# Designing an antibody Fv against a YkoF domain protein

The target was a bacterial thiamin/hydroxymethyl pyrimidine-binding YkoF putative domain-containing protein.

Target sequence: MLITAQFSIYPLKVENYGDYVYDTVRIVKSFGLDVTVGPTSSVTYGDSELIFKAFNEVMRQFEGKVHFVFVITLSNACPKP

Starting Fv, numbered sequentially along each chain: VH: EVQLVESGGGLVQPKGSLKLSCAASGFTFSIFSMNWVRQAPGKGLEWVARIQTKSYSSVTYYADSVKDRFTISRDDSQSMLYLQMNNLKTEDTAMYYCVRSPFEYWGQGTSVTVSS VL: DIQMTQSPASLSASVGETVTITCRASGNIRGGLAWFQQKQGKSPQLLVYNADSLADGVPSRFSGSGSGTQYSLKINSLQPEDFGSYYCQHTYRKPYTFGGGTKLEIK

This is the structural model for those sequences.
């Protein structure tokens, strides 16, 4: 189904936190999804199965490298055409 | 199932023009960025162009080798991707692939030969 | 632009052997690297993305590794269907350039 996902990554106990924010956006884009980057969060729009695959890949790429909080808000009510 | 079918290839003379098409099916075309990748005979792969979705203003990107000569475009209502190739050179001779980001789905390609 | 240097250009191996193909990037690509297999007369197929993530349906005998500027594709226990050409591509920033390819031939 088509959804909007707002997401933010919060790496913990690292000085290079901005690198992980950049990596998160790059990984989501690498699934063919476009991303609008905001000052506190990012937004993507697309197929829910693809978006969940992208988010799972973000978590897998950070596994064993950095602890994080990944905040995700999903909606089917305001899809961006 | 995701399908990408290229067409419009052929033999063309140098400085000529050709428009390639890619028909997409099996997915919601309008929400995916799309690419063209080419491969000269017996050579490796070369990324050619990318177009973003309409929601992101359909921004286009080109490899330096084709910039100002090639134009990528899309028609979301017909699920079509296009590549307008102008001022063709012999080094543009290649198989041209339609590719959905993130480069997981490729068409079978359409052959372009630029020769006198 | 980030250039990809792939080696070797060709490689001969027997069924059952283990082979490794390498790619070096001219700048740090932070794991934004994909590997493709292309069989003769066919379009490329994605094997690995983000350096070490296996694409759906790809056998586990394929594995990717690396970080920074150095990346490798390892194929354990070669099968007859694994012979063909292999390409790396960085996906870190545009343009998304490919390596020169490696032709894997049966010995």
């Amino acid at each position: 189904m088509l959804i909007t996902a707002q997401f933010s990554i919060y790496p913990l106990k690292v000085e290079n936190y901005g690198d992980y924010v950049y990596d998160t956006v790059r990984i989501v884009k690498s699934f063919g999804l476009d991303v609008t980057v905001g000052p506190t969060s990012s937004v993507t729009y697309g197929d829910s199965e693809l978006i969940f695959k992208a988010f799972n890949e973000v978590m897998r790429q950070f596994e064993g490298k950095v602890h994080f909080v990944f905040v995700i808000t999903l909606s089917n009510a305001c899809p961006k055409p | 199932e995701v399908q990408l079918v290229e067409s419009g290839g052929g033999l063309v003379q140098p400085k000529g023009s050709l428009k390639l098409s890619c028909a997409a099916s099996g997915f919601t075309f309008s929400i995916f960025s799309m690419n063209w990748v080419r491969q000269a005979p017996g050579k490796g792969l070369e990324w050619v162009a990318r177009i973003q979705t309409k929601s992101y203003s359909s921004v286009t990107y080109y490899a330096d080798s084709v910039k100002d000569r090639f134009t990528i475009s899309r028609d979301d209502s017909q699920s079509m991707l296009y590549l307008q190739m102008n001022n063709l050179k012999t080094e543009d001779t290649a198989m041209y692939y339609c590719v959905r980001s993130p480069f997981e789905y490729w068409g079978q390609g359409t052959s372009v030969t630029v020769s006198s | 632009d980030i250039q990809m240097t792939q080696s070797p250009a060709s490689l001969s191996a027997s069924v059952g052997e283990t082979v490794t193909i390498t790619c070096r990037a001219s700048g740090n690509i932070r794991g934004g690297l994909a590997w493709f297999q292309q069989k003769q007369g066919k379009s490329p197929q994605l094997l690995v993305y983000n350096a070490d993530s296996l694409a759906d349906g790809v056998p586990s005998r394929f594995s990717g590794s690396g970080s920074g500027t150095q990346y490798s594709l390892k194929i354990n226990s070669l099968q007859p269907e694994d012979f063909g050409s292999y390409y790396c591509q960085h996906t870190y920033r545009k343009p998304y350039t490919f390596g020169g390819g490696t032709k894997l031939e049966i010995k």

Every structure and outcome here was computed from models of the binding interface, and none was measured.

## The helical face and the Asp34 loop

Introduce heavy S33Q + heavy S101G + light R30H, and what you got was a decline in predicted binding. In the starting design, our template, heavy Ser33 hydrogen-bonded to target Asp34 and heavy Ser101 rested against target Gly32. Light Arg30, in CDR-L1, formed salt bridges with target Asp19 and Asp23. Histidine is shorter and mostly neutral, so it would be a poor substitute there. But the mutant could not be placed reliably on the target, and we could not blame any one replacement.

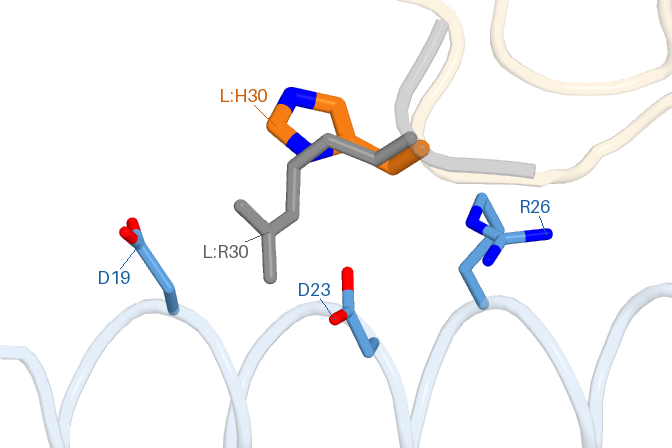
Light R30H, laid onto the template's pose near target Asp19, Asp23 and Arg26, with the old side chain gray, the new one orange and target residues blue. In every panel, a dashed line is a polar contact in that particular model; the discussion ignores those that don't recur across predictions.

For heavy Q52N + heavy S55T + light G32D, the computed verdict was an impaired binder. Heavy Gln52, in CDR-H2, had leaned on target Asp34, while heavy Ser55 only grazed target Pro81 and light Gly32 only grazed target Arg26. Asparagine may have been too short to reach Asp34, though with no dependable model of the complex, that remained a guess.

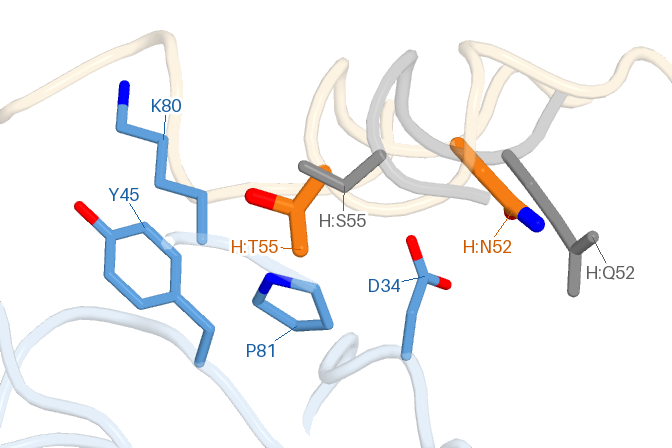
Heavy S55T and Q52N, with target Asp34, Tyr45, Lys80 and Pro81.

## CDR-H2 and the target's strands

With heavy S55I alone, the predicted affinity fell. A small polar side chain at the rim, just brushing target Pro81, had become a branched hydrophobic one. The resulting pose was too uncertain to show why that hurt, and we stayed with the starting design.

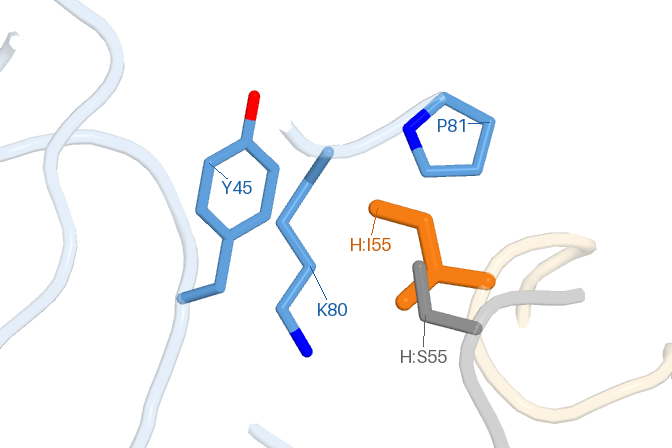
Heavy S55I beside target Tyr45, Lys80 and Pro81.

Bring in heavy Y56A, and you got an improvement in modelled binding. You might have expected otherwise, because the tyrosine had covered target Asp34, Val35 and Thr36 and hydrogen-bonded to the backbone of Asp34, Thr36 and Val43. Alanine kept only the packing on Asp34. Its neighbour heavy Gln52, however, gained a hydrogen bond to that aspartate, so perhaps removing the tyrosine let the loop settle more comfortably. This mutant became the template.

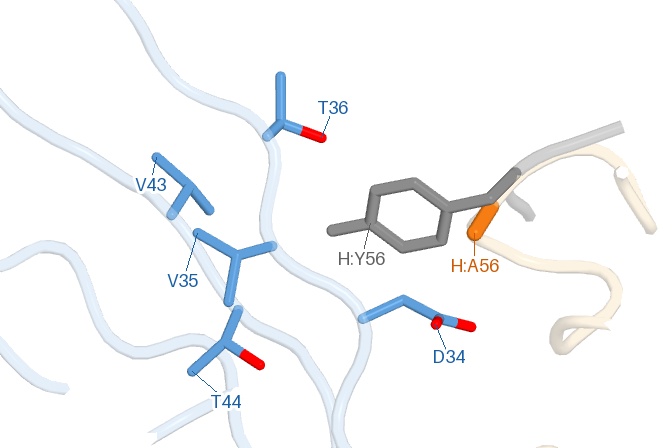
Heavy Y56A, with target Asp34, Val35, Thr36, Val43 and Thr44.

The verdict on heavy A56F + light G31K + light G32D was a badly impaired binder, by prediction. A ring replaced the alanine lying on target Asp34, and two charged residues replaced CDR-L1 glycines at the edge of target Arg26. Glycines allow backbone shapes that other residues resist, so losing both might have strained the loop. No trustworthy pose emerged to test that idea.

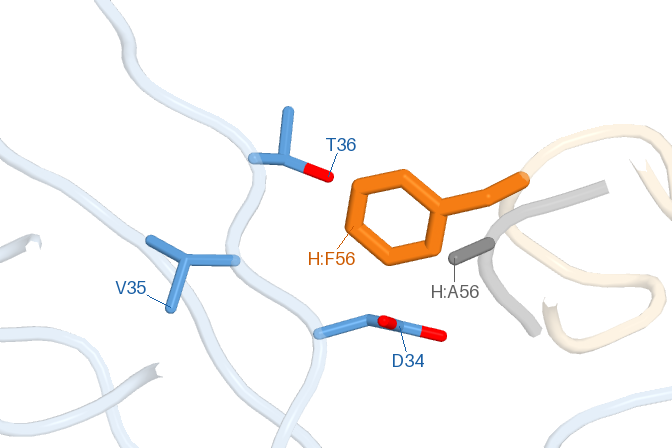
Heavy A56F facing target Asp34, Val35 and Thr36.

With heavy S55V, the computed affinity dropped. Serine had scarcely reached target Tyr45, whereas valine packed against both Tyr45 and Pro81. Meanwhile, heavy Gln52 lost its hydrogen bond to target Asp34. It seemed that, in this template, extra packing at the rim did not pay for a polar contact lost nearby.

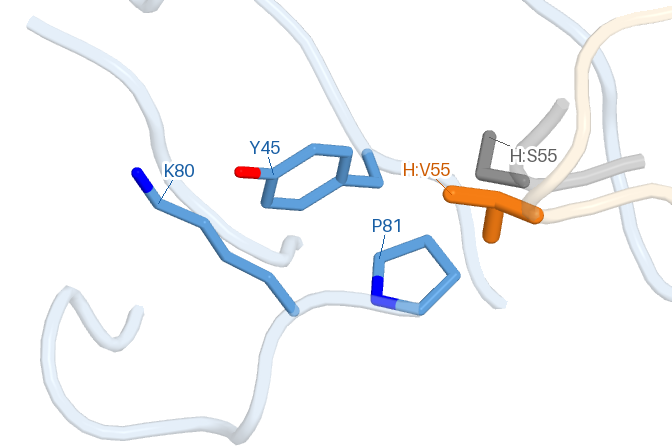
Heavy S55V, with target Tyr45, Lys80 and Pro81.

## CDR-L2 and CDR-H3 along the helices

Put in heavy P102S + light D52E + light S53H, and what followed was a steep decline in predicted binding. Heavy Pro102, in CDR-H3, had sat on target Ser30 and Phe31. In CDR-L2, light Asp52 had paired with target Arg60 and hydrogen-bonded to Gln61, while light Ser53 hydrogen-bonded to target Glu57, Arg60 and Gln61. Longer side chains could have upset that close polar network, but the mutant had no reliable placement, and the cause stayed open.

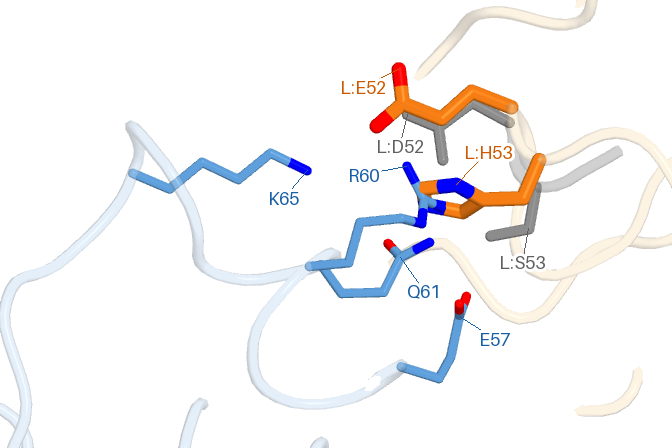
Light S53H and D52E, laid onto the template's pose near target Glu57, Arg60, Gln61 and Lys65.

## Around Asp34, Tyr45 and Arg26

For heavy I31T + heavy Q52R + light G32D, the modelled verdict was an improved binder. Like the glutamine before it, heavy Arg52 lay against target Asp34, but it now formed a salt bridge there and reached on to hydrogen-bond with Thr36 and the backbone of Val35. A long, positive hydrogen-bond donor is a natural match for an acidic loop with exposed backbone.

Light Asp32 supplied the reverse pairing, a salt bridge to target Arg26, along with a hydrogen bond to target Tyr22. In CDR-H1, heavy Thr31 sat on target Tyr45 and Gly46, where isoleucine had touched Leu2, Gly46 and Asp47. Elsewhere, heavy Phe32 gained packing on target Gly32 and heavy Lys54 on Pro81, while heavy Ala56 and light Tyr49 lost packing. All three replacements entered the template, with the credit undivided. Notice that light G32D had already appeared in two losing mutants, so its company mattered.

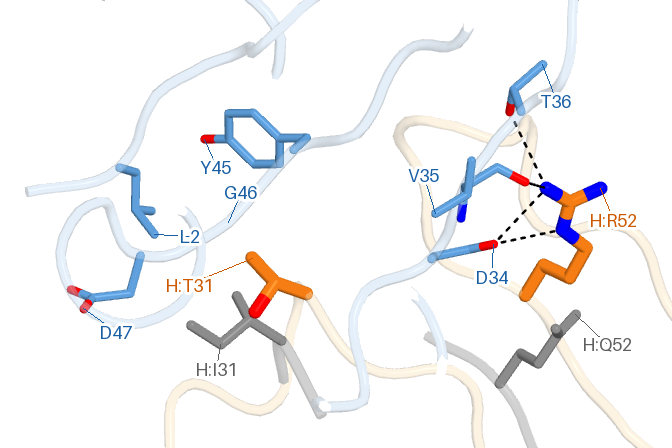
Heavy I31T and Q52R, with target Leu2, Asp34, Val35, Thr36, Tyr45, Gly46 and Asp47.

With heavy S55V + heavy A56F + light G31K, the predicted affinity went down. Heavy Phe56 spread over target Asp34, Val35, Thr36, Val43 and Thr44, far beyond the reach of alanine. Heavy Val55 met target Tyr45 as serine had, and light Lys31, like glycine, hardly touched target Arg26. The visible cost was a backbone hydrogen bond from light Arg30 to Arg26. That may have contributed, but the broader packing had plainly been no guarantee of a gain.

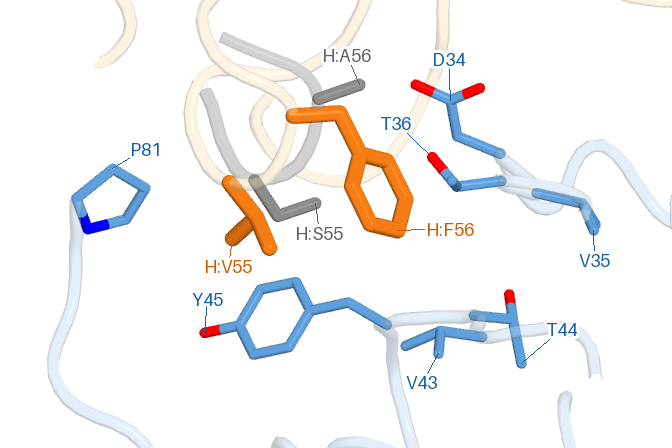
Heavy A56F and S55V, with target Asp34, Val35, Thr36, Val43, Thr44, Tyr45 and Pro81.

## CDR-H1, CDR-H3 and the rim by Pro81

Introduce heavy T31I + heavy A56F + heavy P102G, and you got a large decline in computed binding. These replacements undid the threonine on target Tyr45 and Gly46, enlarged position 56, and removed the proline resting on target Ser30. Trading rigid proline for flexible glycine might have loosened this short CDR-H3, though the model was too unsure of the complex to say.

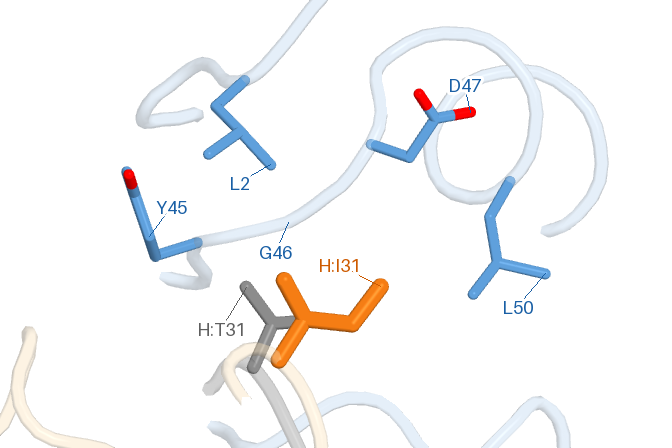
Heavy T31I near target Leu2, Tyr45, Gly46, Asp47 and Leu50.

On heavy S55V + heavy P102A + light G31K, the predicted verdict was a better binder. Heavy Ala102 kept proline's contact with target Ser30, and next door heavy Ser101 gained packing and a hydrogen bond to the backbone of target Gly32. Heavy Val55 added target Pro81 to its contact with Tyr45. Light Lys31 still only skimmed target Arg26, which gained a hydrogen bond from light Asn50 and lost its salt bridge with light Asp32.

We had just seen S55V and G31K lose alongside A56F. That comparison suggested that Ala102 helped, perhaps by letting CDR-H3 fit closer, although it was never tested alone. All three replacements were carried forward.

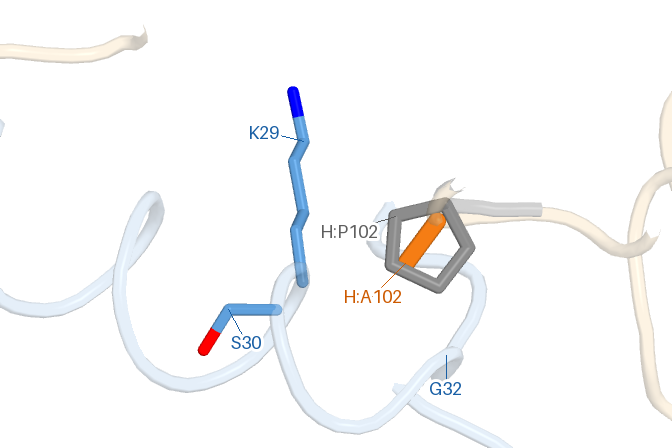
Heavy P102A beside target Lys29, Ser30 and Gly32.

With heavy K54D, the modelled affinity fell sharply. Both lysine and aspartate made only glancing contact with target Pro81, so the contacts did not explain it. One possibility was electrostatic, since this charge reversal put an acid into the very loop that gripped target Asp34.

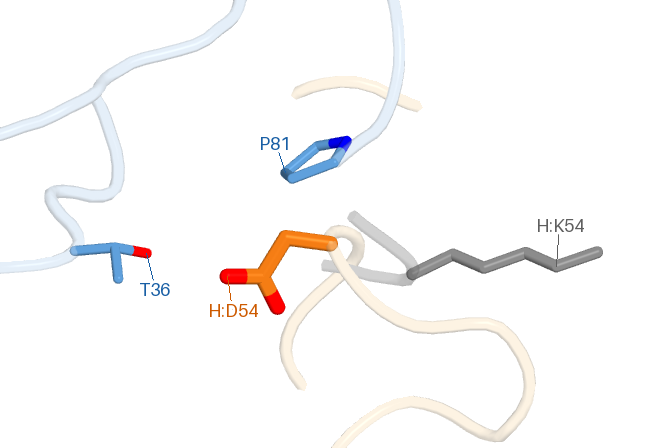
Heavy K54D, with target Thr36 and Pro81.

Make heavy T31L + heavy R52E + heavy A102T, and the result was a severe decline in predicted binding. Heavy Arg52 had held target Asp34, Val35 and Thr36, and glutamate would have set like charge against that aspartate. It was the obvious suspect. Still, the small residues on target Tyr45 and Gly46 and on Ser30 had grown as well, and no credible pose came back.

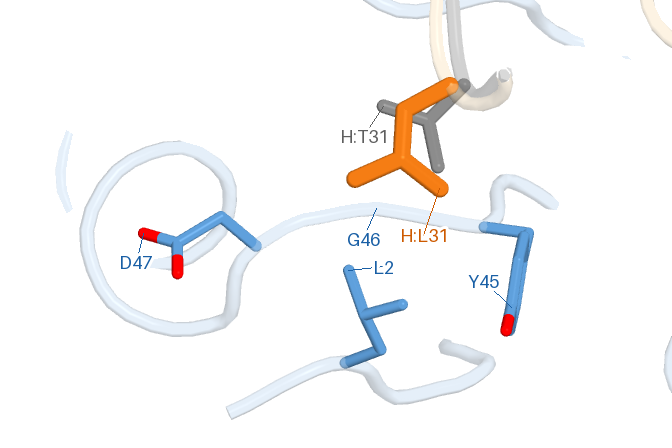
Heavy T31L, laid onto the template's pose near target Leu2, Tyr45, Gly46 and Asp47.

For heavy T31Q + heavy F32Y + heavy R100Y, the computed verdict was a greatly impaired binder. Heavy Thr31 had fitted against target Tyr45 and Gly46, heavy Phe32 had packed on target Gly32 and Leu50, and heavy Arg100 had just brushed target Phe31. A longer residue at 31, or a hydroxyl beside that leucine, might have fitted poorly. Here too, the complex could not be modelled with confidence.

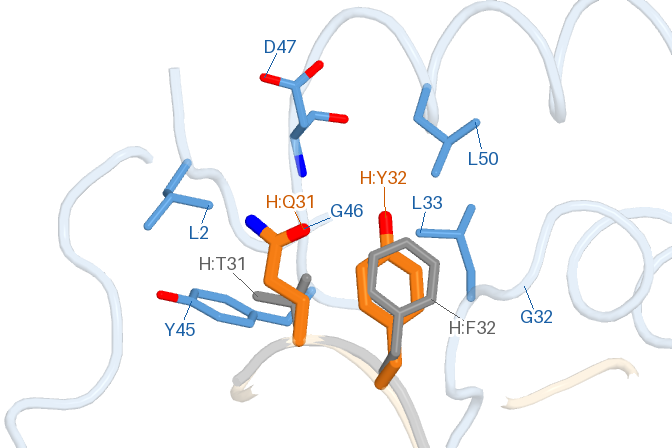
Heavy T31Q and F32Y, with target Leu2, Gly32, Leu33, Tyr45, Gly46, Asp47 and Leu50.

## The surface from Asp34 to Thr44

With heavy A56F + heavy E104N + light K94E, the predicted affinity rose. Where alanine had only skirted target Asp34 and Thr36, phenylalanine covered both, together with Val35, Val43 and Thr44. Heavy Arg50 also gained a salt bridge to Asp34. Heavy Asn104 gave up glutamate's faint contact with target Phe31 and Gly32, and light position 94 made no lasting contact before or after.

Remember that A56F had been in three losing mutants, one with the same broad packing. Its value therefore seemed to depend on its surroundings, and the two charge changes might have acted indirectly. We kept all three replacements.

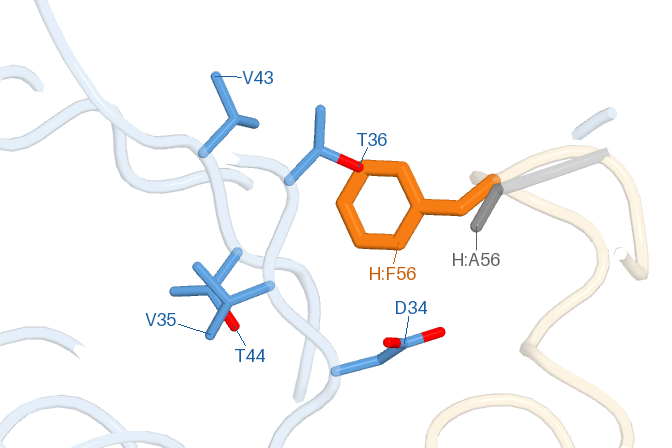
Heavy A56F against target Asp34, Val35, Thr36, Val43 and Thr44.

## What the target wanted from a binder

That mutant was the best overall, with a confidently modelled interface and predicted binding far better than at the start. It carried heavy I31T + Q52R + S55V + Y56F + P102A + E104N and light G31K + G32D + K94E.

Final Fv: VH: EVQLVESGGGLVQPKGSLKLSCAASGFTFSTFSMNWVRQAPGKGLEWVARIRTKVFSSVTYYADSVKDRFTISRDDSQSMLYLQMNNLKTEDTAMYYCVRSAFNYWGQGTSVTVSS VL: DIQMTQSPASLSASVGETVTITCRASGNIRKDLAWFQQKQGKSPQLLVYNADSLADGVPSRFSGSGSGTQYSLKINSLQPEDFGSYYCQHTYREPYTFGGGTKLEIK

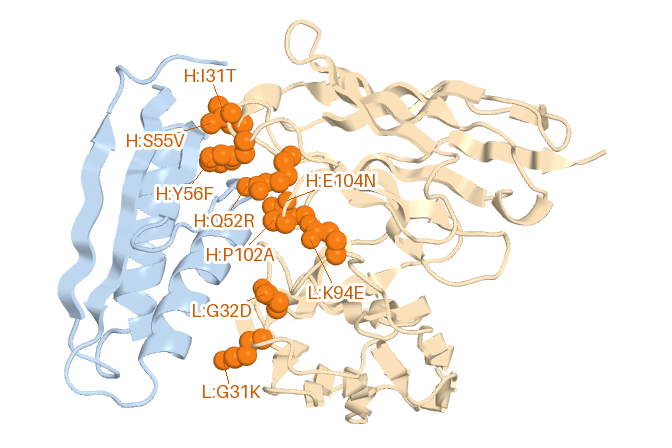
The whole final complex, with the target pale blue, the binder pale orange and side chains that differ from the start as orange spheres.

The predictions favored an interface centred on target Asp34, held by arginines at heavy 50 and 52 and a hydrogen-bonding threonine at heavy 53, with lysine kept at heavy 54. Beside these, heavy Val55 on target Tyr45 and heavy Phe56 over the neighbouring loop and strand supplied hydrophobic packing, though both were favored only in certain combinations. Small side chains were preferred at heavy 31, against target Tyr45 and Gly46, and at heavy 101 and 102, against target Gly32 and Ser30. Heavy Phe32 provided a nonpolar ring for target Leu50.

On the helical face, the favored design had light Arg30 paired with target Asp19, light Asp32 and Tyr92 against target Tyr22, and light Asn50 hydrogen-bonded to target Arg26 and Ser30. The early CDR-L2 contacts with target Glu57, Arg60 and Gln61 were no longer present.

The clearest thing to avoid was an acid at heavy 54. Less certainly, because they came in groups, the predictions disfavored an acid at heavy 52, larger residues at heavy 31, and glycine, serine or threonine at heavy 102. They also warned against adding packing at the expense of nearby hydrogen bonds.